The surface this nanobody covers is a mix of strands, loops and a piece of helix on a DUF6881 domain-containing protein from Hyphomicrobiales. Aromatic and aliphatic side chains lie across it, with acidic ones among them. The structures and outcomes here all come from computer models, with nothing measured at the bench.

Target sequence: MALAVDYIKVGWKQNALDTPLLLYSELDDKRWEVRKVEVFPDGSLGYADRSTPEGTTFLSLEPLPTLLQIALMPEFDAVAITKDEFETIWLKATVRTSEA

Starting nanobody: QVQLQESGGGLVQAGGSLRLSCAASGGTVSDLIMGWFRQAPGKEREFVAASGGSSGAAYYADSVRGRFTISRDNAKNTVYLEMNSLKPEDTAVYYCAATGNVLFPGYYESGYDFWGQGTQVTVSS

Backbone model:
Amino acid sequence: MALAVDYIKVGWKQNALDTPLLLYSELDDKRWEVRKVEVFPDGSLGYADRSTPEGTTFLSLEPLPTLLQIALMPEFDAVAITKDEFETIWLKATVRTSEA
Amino acid sequence: QVQLQESGGGLVQAGGSLRLSCAASGGTVSDLIMGWFRQAPGKEREFVAASGGSSGAAYYADSVRGRFTISRDNAKNTVYLEMNSLKPEDTAVYYCAATGNVLFPGYYESGYDFWGQGTQVTVSS
Repeated sequence: MALAVDYIKVGWKQNALDTPLLLYSELDDKRWEVRKVEVFPDGSLGYADRSTPEGTTFLSLEPLPTLLQIALMPEFDAVAITKDEFETIWLKATVRTSEA
Repeated sequence: QVQLQESGGGLVQAGGSLRLSCAASGGTVSDLIMGWFRQAPGKEREFVAASGGSSGAAYYADSVRGRFTISRDNAKNTVYLEMNSLKPEDTAVYYCAATGNVLFPGYYESGYDFWGQGTQVTVSS
């Protein structure tokens, strides 16, 4: 039996313009990122998946910590989200890239 | 506190090779995301390569993919950047960087907590 796929949204509390404000992640049963969307301060979106290392960003180099573990990191806010919420931002990121 | 010291820079002719080393102390490279950045004169510092601590996965900037290799020697607590087929445009100060934060993809310089002093690489034509 396969484990459930998790969806999370992480807010990164910092003021650097070259880093994302929000990271949306789709995780497999071992917490490896399957898809990711990054939202930057200027409103631009980066994305990545396993089939496209040439996306506008990179998937995590490590499995992601649990939400409880992330809650211990003062620079981040993290919440579980629904698949529908992830799909919405994913479509926004990938449709805009295809228009370019 | 993690401290990083780069070495191995120098002058090399185009087409040549160099291996840069980044020795870490105060932390264990296998627990860290390790990255290499470079800054050419008059340019912004740019991403070169990054490696995960436990996975061995690596990402490379397009300009160096196929020519540069990031690797680790955990016994020596050291990360390497092997640079082959060097070009004059590879001339830069090369910086080693590290973070324990696995949530970020490893190519944003603002996400790295620890930095070395840099080592100069000069590629003559």

Numbering runs sequentially along each chain, without an antibody scheme. At the start, the binder's CDR2 loop lies along the target's Phe58 to Glu62, while CDR3 reaches across to the target's Trp12, Asp18 and Phe76. Each candidate adds substitutions to the running best, initially this nanobody, and is compared with it.

What happens with Tyr59Phe in CDR2, plus Phe104Leu and Tyr108Leu in CDR3?

Prediction: The candidate ranks worse and is set aside. Its pose is uncertain, so only the old contacts offer clues. Binder Tyr59 hydrogen-bonds to the backbone of target Leu59, Tyr108 to target Glu38, and Phe104 rests on target Trp12. Removing both hydroxyls and two rings may cost too much.

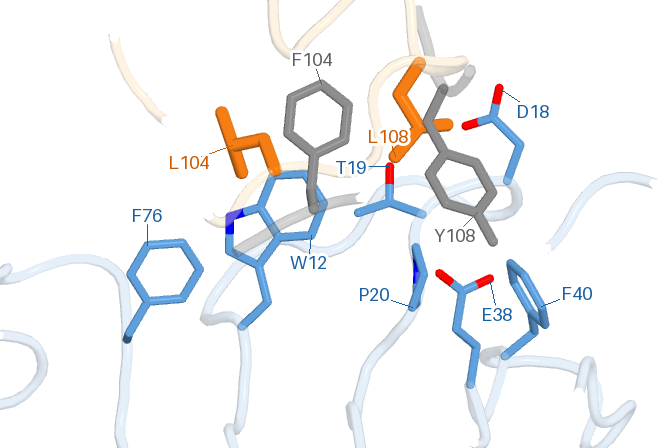
Tyr108Leu and Phe104Leu near target Trp12, Glu38 and Phe40, with old side chains gray, new ones orange and target residues blue. In every panel, a dashed line is a polar contact in that particular model; the discussion ignores those that don't recur across predictions.

How do Leu103Ile and Phe104Val fare in CDR3?

Prediction: They rank better and become the running best. Ile103 gives up target Leu64 but keeps Pro65, Ile70 and Phe76. Val104 meets target Phe76 as well as Trp12, which the old ring touched. These branched side chains may fit the hydrophobic patch more neatly, and a repulsion between binder Glu109 and target Asp18 also disappears.

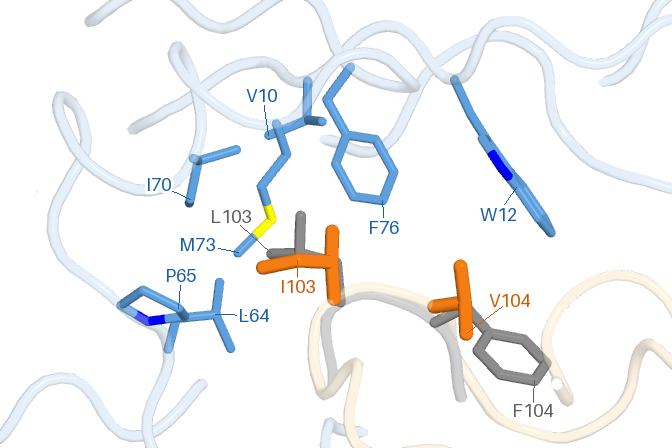
Leu103Ile and Phe104Val among target Trp12, Pro65, Ile70 and Phe76.

What about Ala57Ile in CDR2 with Pro105Ser in CDR3?

Prediction: This pair ranks better and is carried forward. Ala57 only grazed target Leu61, whereas Ile57 lies against both Leu61 and Trp32. Position 105 trades target Leu23 for Phe58. The added hydrophobic contact plausibly helps, though neither substitution is tested alone.

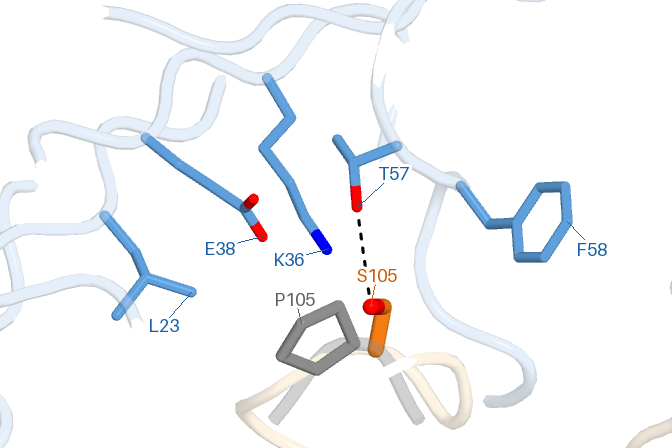
Pro105Ser with target Leu23, Lys36 and Phe58.

Where do Ser105Asn and Ser110Leu take CDR3?

Prediction: To a far worse ranking, so both are dropped. In the running best, Ser105 sits against target Phe58, and Ser110 brushes target Trp12 and the loop around Ala16. Asparagine might crowd the first site, but no reliable pose emerges to show it.

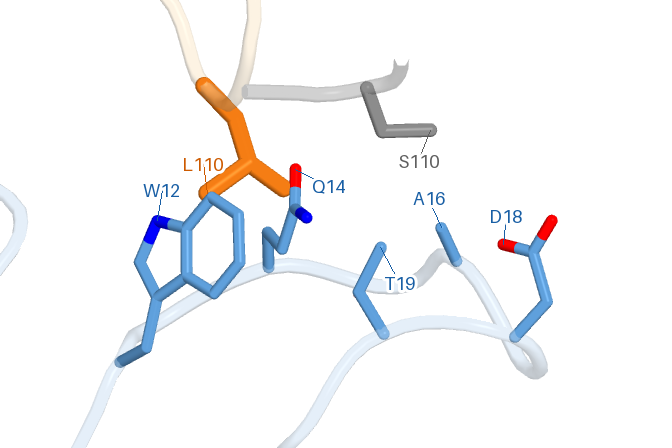
Ser110Leu laid onto the earlier design's pose, near target Trp12, Ala16 and Asp18.

What comes of Val102Pro, Glu109Lys and Ser110Arg, all in CDR3?

Prediction: The trio ranks better and takes over as the running best. Pro102 keeps valine's contacts with target Glu62 and Pro65, adds Leu64, and may stiffen the loop. Arg110 settles against target Trp12, Ala16 and Thr19, which serine only skimmed. Position 109 has no lasting partner before or after, though positive charge could suit the acidic surroundings.

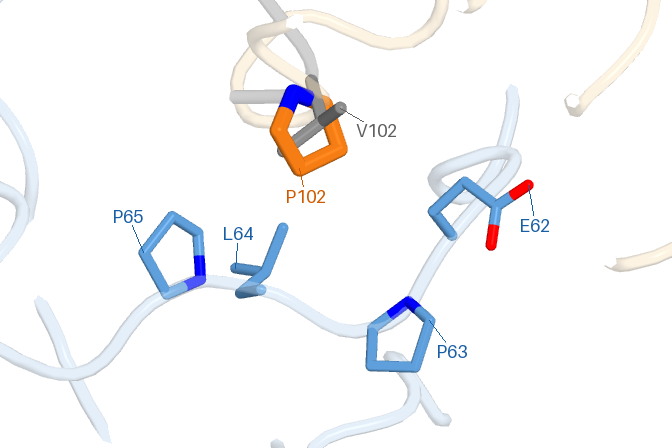
Val102Pro beside target Glu62, Leu64 and Pro65.

How does Gly53Arg in CDR2 do alongside Lys109Arg?

Prediction: It ranks worse, and the running best stands. Arg53 keeps the backbone hydrogen bond to target Glu62 and adds side-chain contact, while position 109 remains unpartnered. However, binder Ser55 loses its backbone bond to Glu62, and binder Ile33 in CDR1 leaves target Leu61. Arginine may be nudging its neighbours out of place.

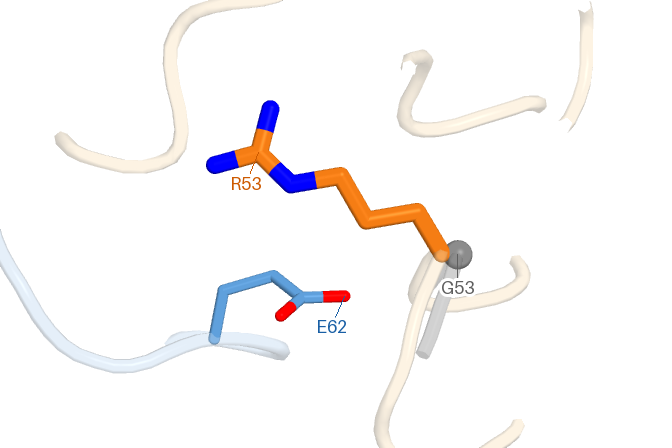
Gly53Arg next to target Glu62.

What if CDR3 takes Pro102Glu, Ile103Lys and Arg110His?

Prediction: The result ranks far worse and is discarded. The model cannot place it with confidence. Chemistry suggests why: glutamate would replace a proline beside target Glu62, and lysine would bring charge among target Val10, Ile70, Met73 and Phe76, where Ile103 sits. Histidine also lacks arginine's reach.

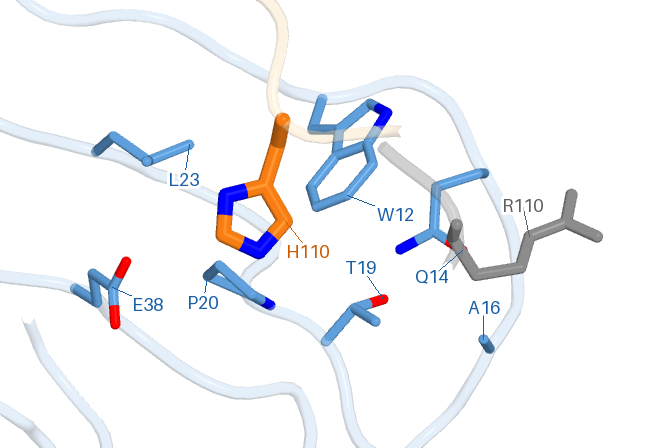
Arg110His laid onto the earlier design's pose, near target Trp12, Ala16 and Thr19.

How about Ala50Ile in CDR2, with Val104Leu and Arg110Phe?

Prediction: Far worse is the ranking, and nothing is kept. Ile50 firms up alanine's faint contact with target Leu61. But Leu104 holds only target Trp12, losing Leu23 and Phe76, and Phe110 holds only target Ala16, losing Trp12 and Thr19. Shape seems to matter here more than hydrophobic bulk.

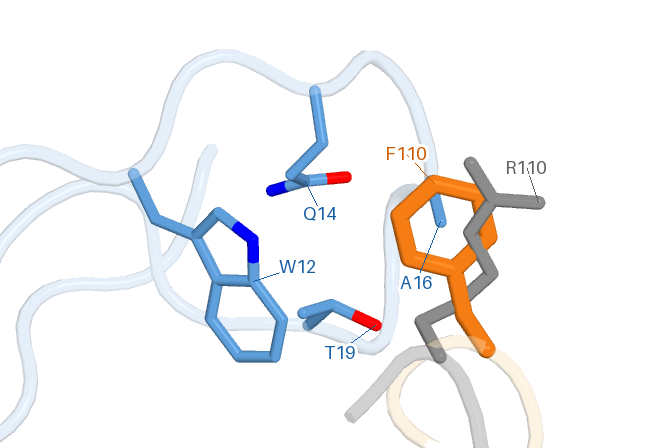
Arg110Phe with target Trp12, Ala16 and Thr19.

What does Gly53Arg do when paired with Gly111Ala in CDR3?

Prediction: This candidate ranks worse and is not adopted. Arg53 forms a salt bridge with target Glu62, yet binder Ser54 and Ser55 each lose a hydrogen bond to that residue. Ala111, like glycine, just brushes target Trp12. Both Arg53 candidates fall behind, suggesting that glycine suits this loop better.

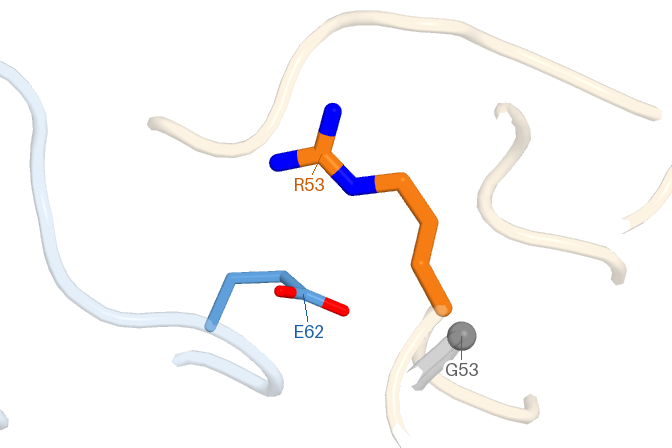
Gly53Arg alongside target Glu62.

How does CDR2 respond to Ser54Ile, Ser55Thr and Tyr59Asp?

Prediction: The design ranks worse, leaving the running best unchanged. Ile54 loses serine's hydrogen bonds to target Glu62. Thr55 still bonds to the backbone of target Leu61, but no longer to Glu62. Asp59 stays against target Phe58 and Leu61 while losing Leu59 altogether. The thinned polar network is a likely cause.

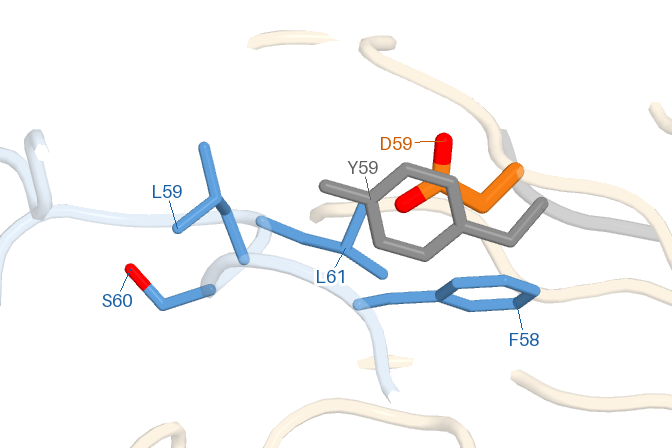
Tyr59Asp by target Phe58, Leu59 and Leu61.

What follows from Gly52Lys in CDR2, with Asn101Phe and Pro102Gln in CDR3?

Prediction: They rank far worse and are left behind. No trustworthy pose results, so the cause is open. Gly52 lies by target Leu61 and Glu62, perhaps with little room for lysine. The other substitutions remove Asn101 from target Phe76 and Pro102 from its seat against target Leu64 and Pro65.

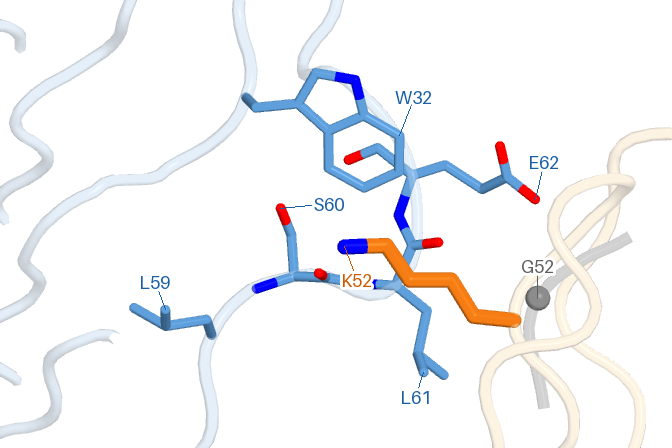
Gly52Lys laid onto the earlier design's pose, near target Trp32, Leu61 and Glu62.

What is the effect of Gly106Ser and Lys109Arg in CDR3?

Prediction: The ranking stays about the same, and the running best is retained. Ser106 grazes target Phe58 as well as Leu61, which glycine already brushed. Arg109 finds a salt bridge with target Asp18 that lysine lacked. Exposed ion pairs often add little, because water competes for both charges.

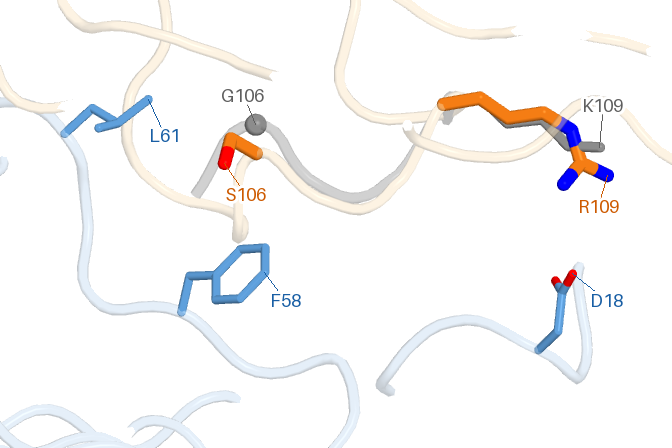
Gly106Ser and Lys109Arg with target Asp18, Phe58 and Leu61.

How do Ala50Met and Ile57Tyr work out in CDR2?

Prediction: Together they rank far worse and go no further. Met50 reaches target Phe58 and Leu61, where alanine had only a light touch on Leu61. Tyr57, however, loses target Trp32 and hardly meets Leu61. Binder Ile33 and framework Phe47 also lose contacts, suggesting that the added bulk displaces existing packing.

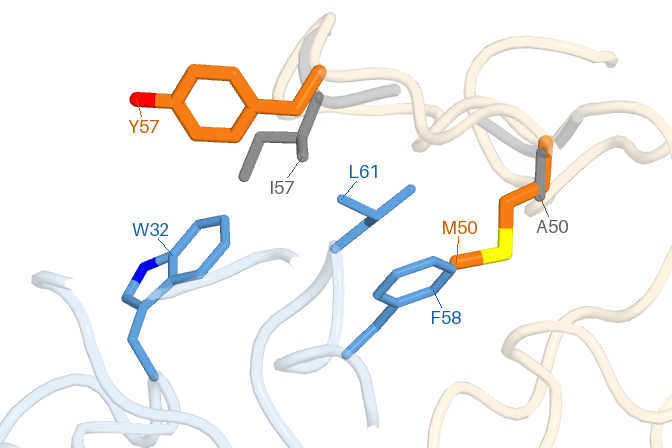
Ile57Tyr and Ala50Met around target Trp32, Phe58 and Leu61.

And Ser105Tyr with Tyr107Phe in CDR3?

Prediction: These rank far worse, so neither is kept. Ser105 by now sits lightly against target Lys36 and Phe58 to Ser60, whereas Tyr105 finds no stable partner. Phe107 preserves tyrosine's contacts with target Thr56 and Phe58. Binder Ile103 loses target Met73 and Arg110 loses target Trp12, hinting that the large ring at 105 shifts the loop.

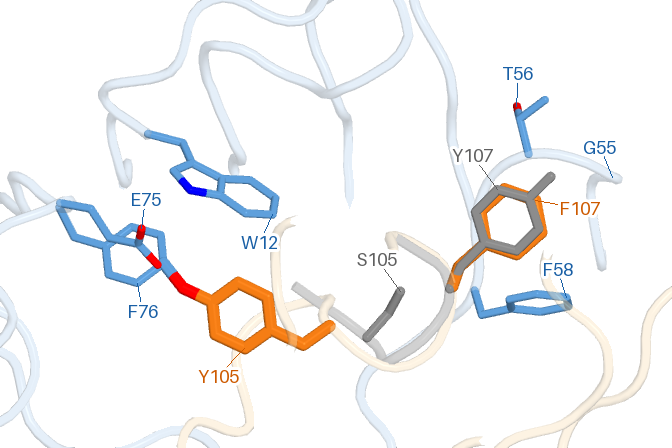
Ser105Tyr and Tyr107Phe, with the old binder laid onto the new pose, among target Trp12, Thr56 and Phe58.

What do Ile103Val and Val104Arg bring to CDR3?

Prediction: They rank about level with the running best, which stays. Val103 loses target Val10 and Met73. Arg104 loses target Leu23, but keeps Trp12 and Phe76 and forms a salt bridge with Glu75. Binder Arg65 gains another with target Glu54. The new polar contacts may offset the lost packing.

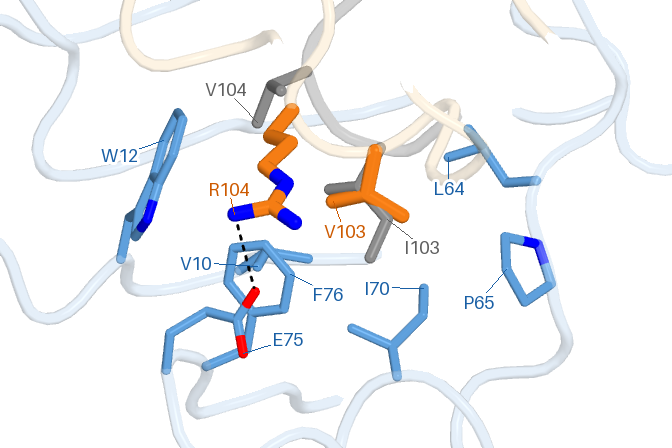
Ile103Val and Val104Arg with target Trp12, Ile70, Glu75 and Phe76.

How does Gly52Tyr in CDR2 combine with Tyr107Phe?

Prediction: The combination ranks far worse and is dropped. Tyr52 presses on target Leu61 and Glu62, which glycine only skimmed, while binder Ile33 loses both. Phe107 keeps target Thr56 but loses Phe58. Crowding at 52 is plausible, though the missing hydroxyl at 107 cannot be ruled out.

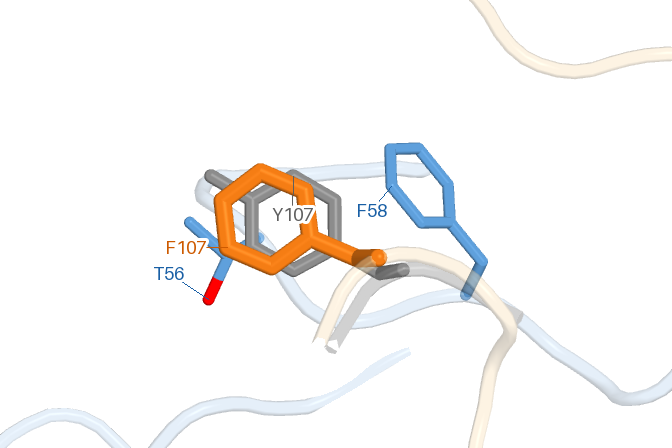
Tyr107Phe beside target Thr56 and Phe58.

What changes with Ile57Thr in CDR2 and Ser105Gly in CDR3?

Prediction: The ranking hardly moves, and the running best remains. Thr57 holds target Leu61 but loses Trp32, and Gly105 swaps serine's light contacts for a faint one with target Leu61. The contacts do not explain why these losses cost so little, but smaller residues seem tolerated at both sites.

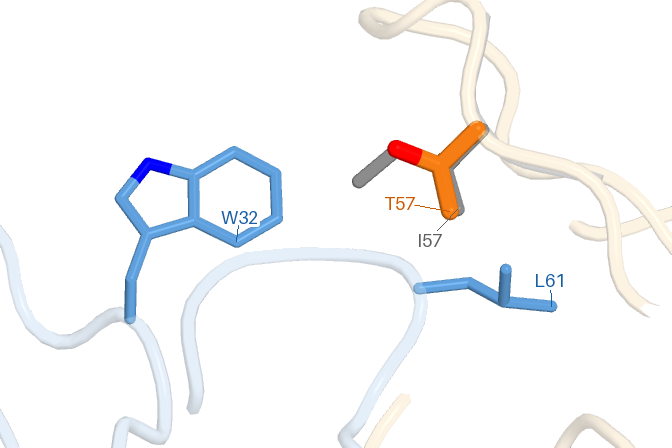
Ile57Thr with target Trp32 and Leu61.

The best design overall comes from the fifth candidate and carries Ala57Ile, Val102Pro, Leu103Ile, Phe104Val, Pro105Ser, Glu109Lys and Ser110Arg. Its predicted binding ranks far better than the starting nanobody's, with moderate confidence in the modelled interface.

Final sequence: QVQLQESGGGLVQAGGSLRLSCAASGGTVSDLIMGWFRQAPGKEREFVAASGGSSGIAYYADSVRGRFTISRDNAKNTVYLEMNSLKPEDTAVYYCAATGNPIVSGYYKRGYDFWGQGTQVTVSS

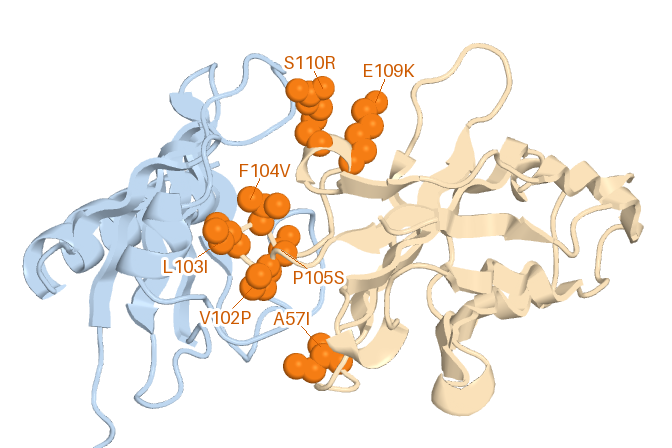
The final complex, with the target pale blue, the binder pale orange and side chains that differ from the start as orange spheres.

So what does this target want? The predictions favor compact hydrophobic residues in CDR3: proline at 102 against target Leu64 and Pro65, isoleucine at 103 against target Ile70, Met73 and Phe76, and valine at 104 against target Trp12 and Phe76. Valine at 103 with arginine at 104 does about as well. They also favor keeping binder Tyr107 on target Phe58, Tyr108 bonded to target Glu38, and Arg110 along target Trp12 and Thr19.

In CDR2, the favored arrangement is Gly53, Ser54 and Ser55 hydrogen-bonding to target Glu62, Tyr59 bonding to the backbone of target Leu59, and a modest branched residue at 57 against target Leu61.

Candidates rank worse when they carry bulk at binder positions 50, 52 or 53, asparagine or tyrosine at 105, leucine at 104, or a replacement for Arg110. Because the substitutions come in groups, these preferences are inferences. Across them, the predictions favor preserving the close fit around target Leu61 and Glu62 over adding a large side chain or another salt bridge.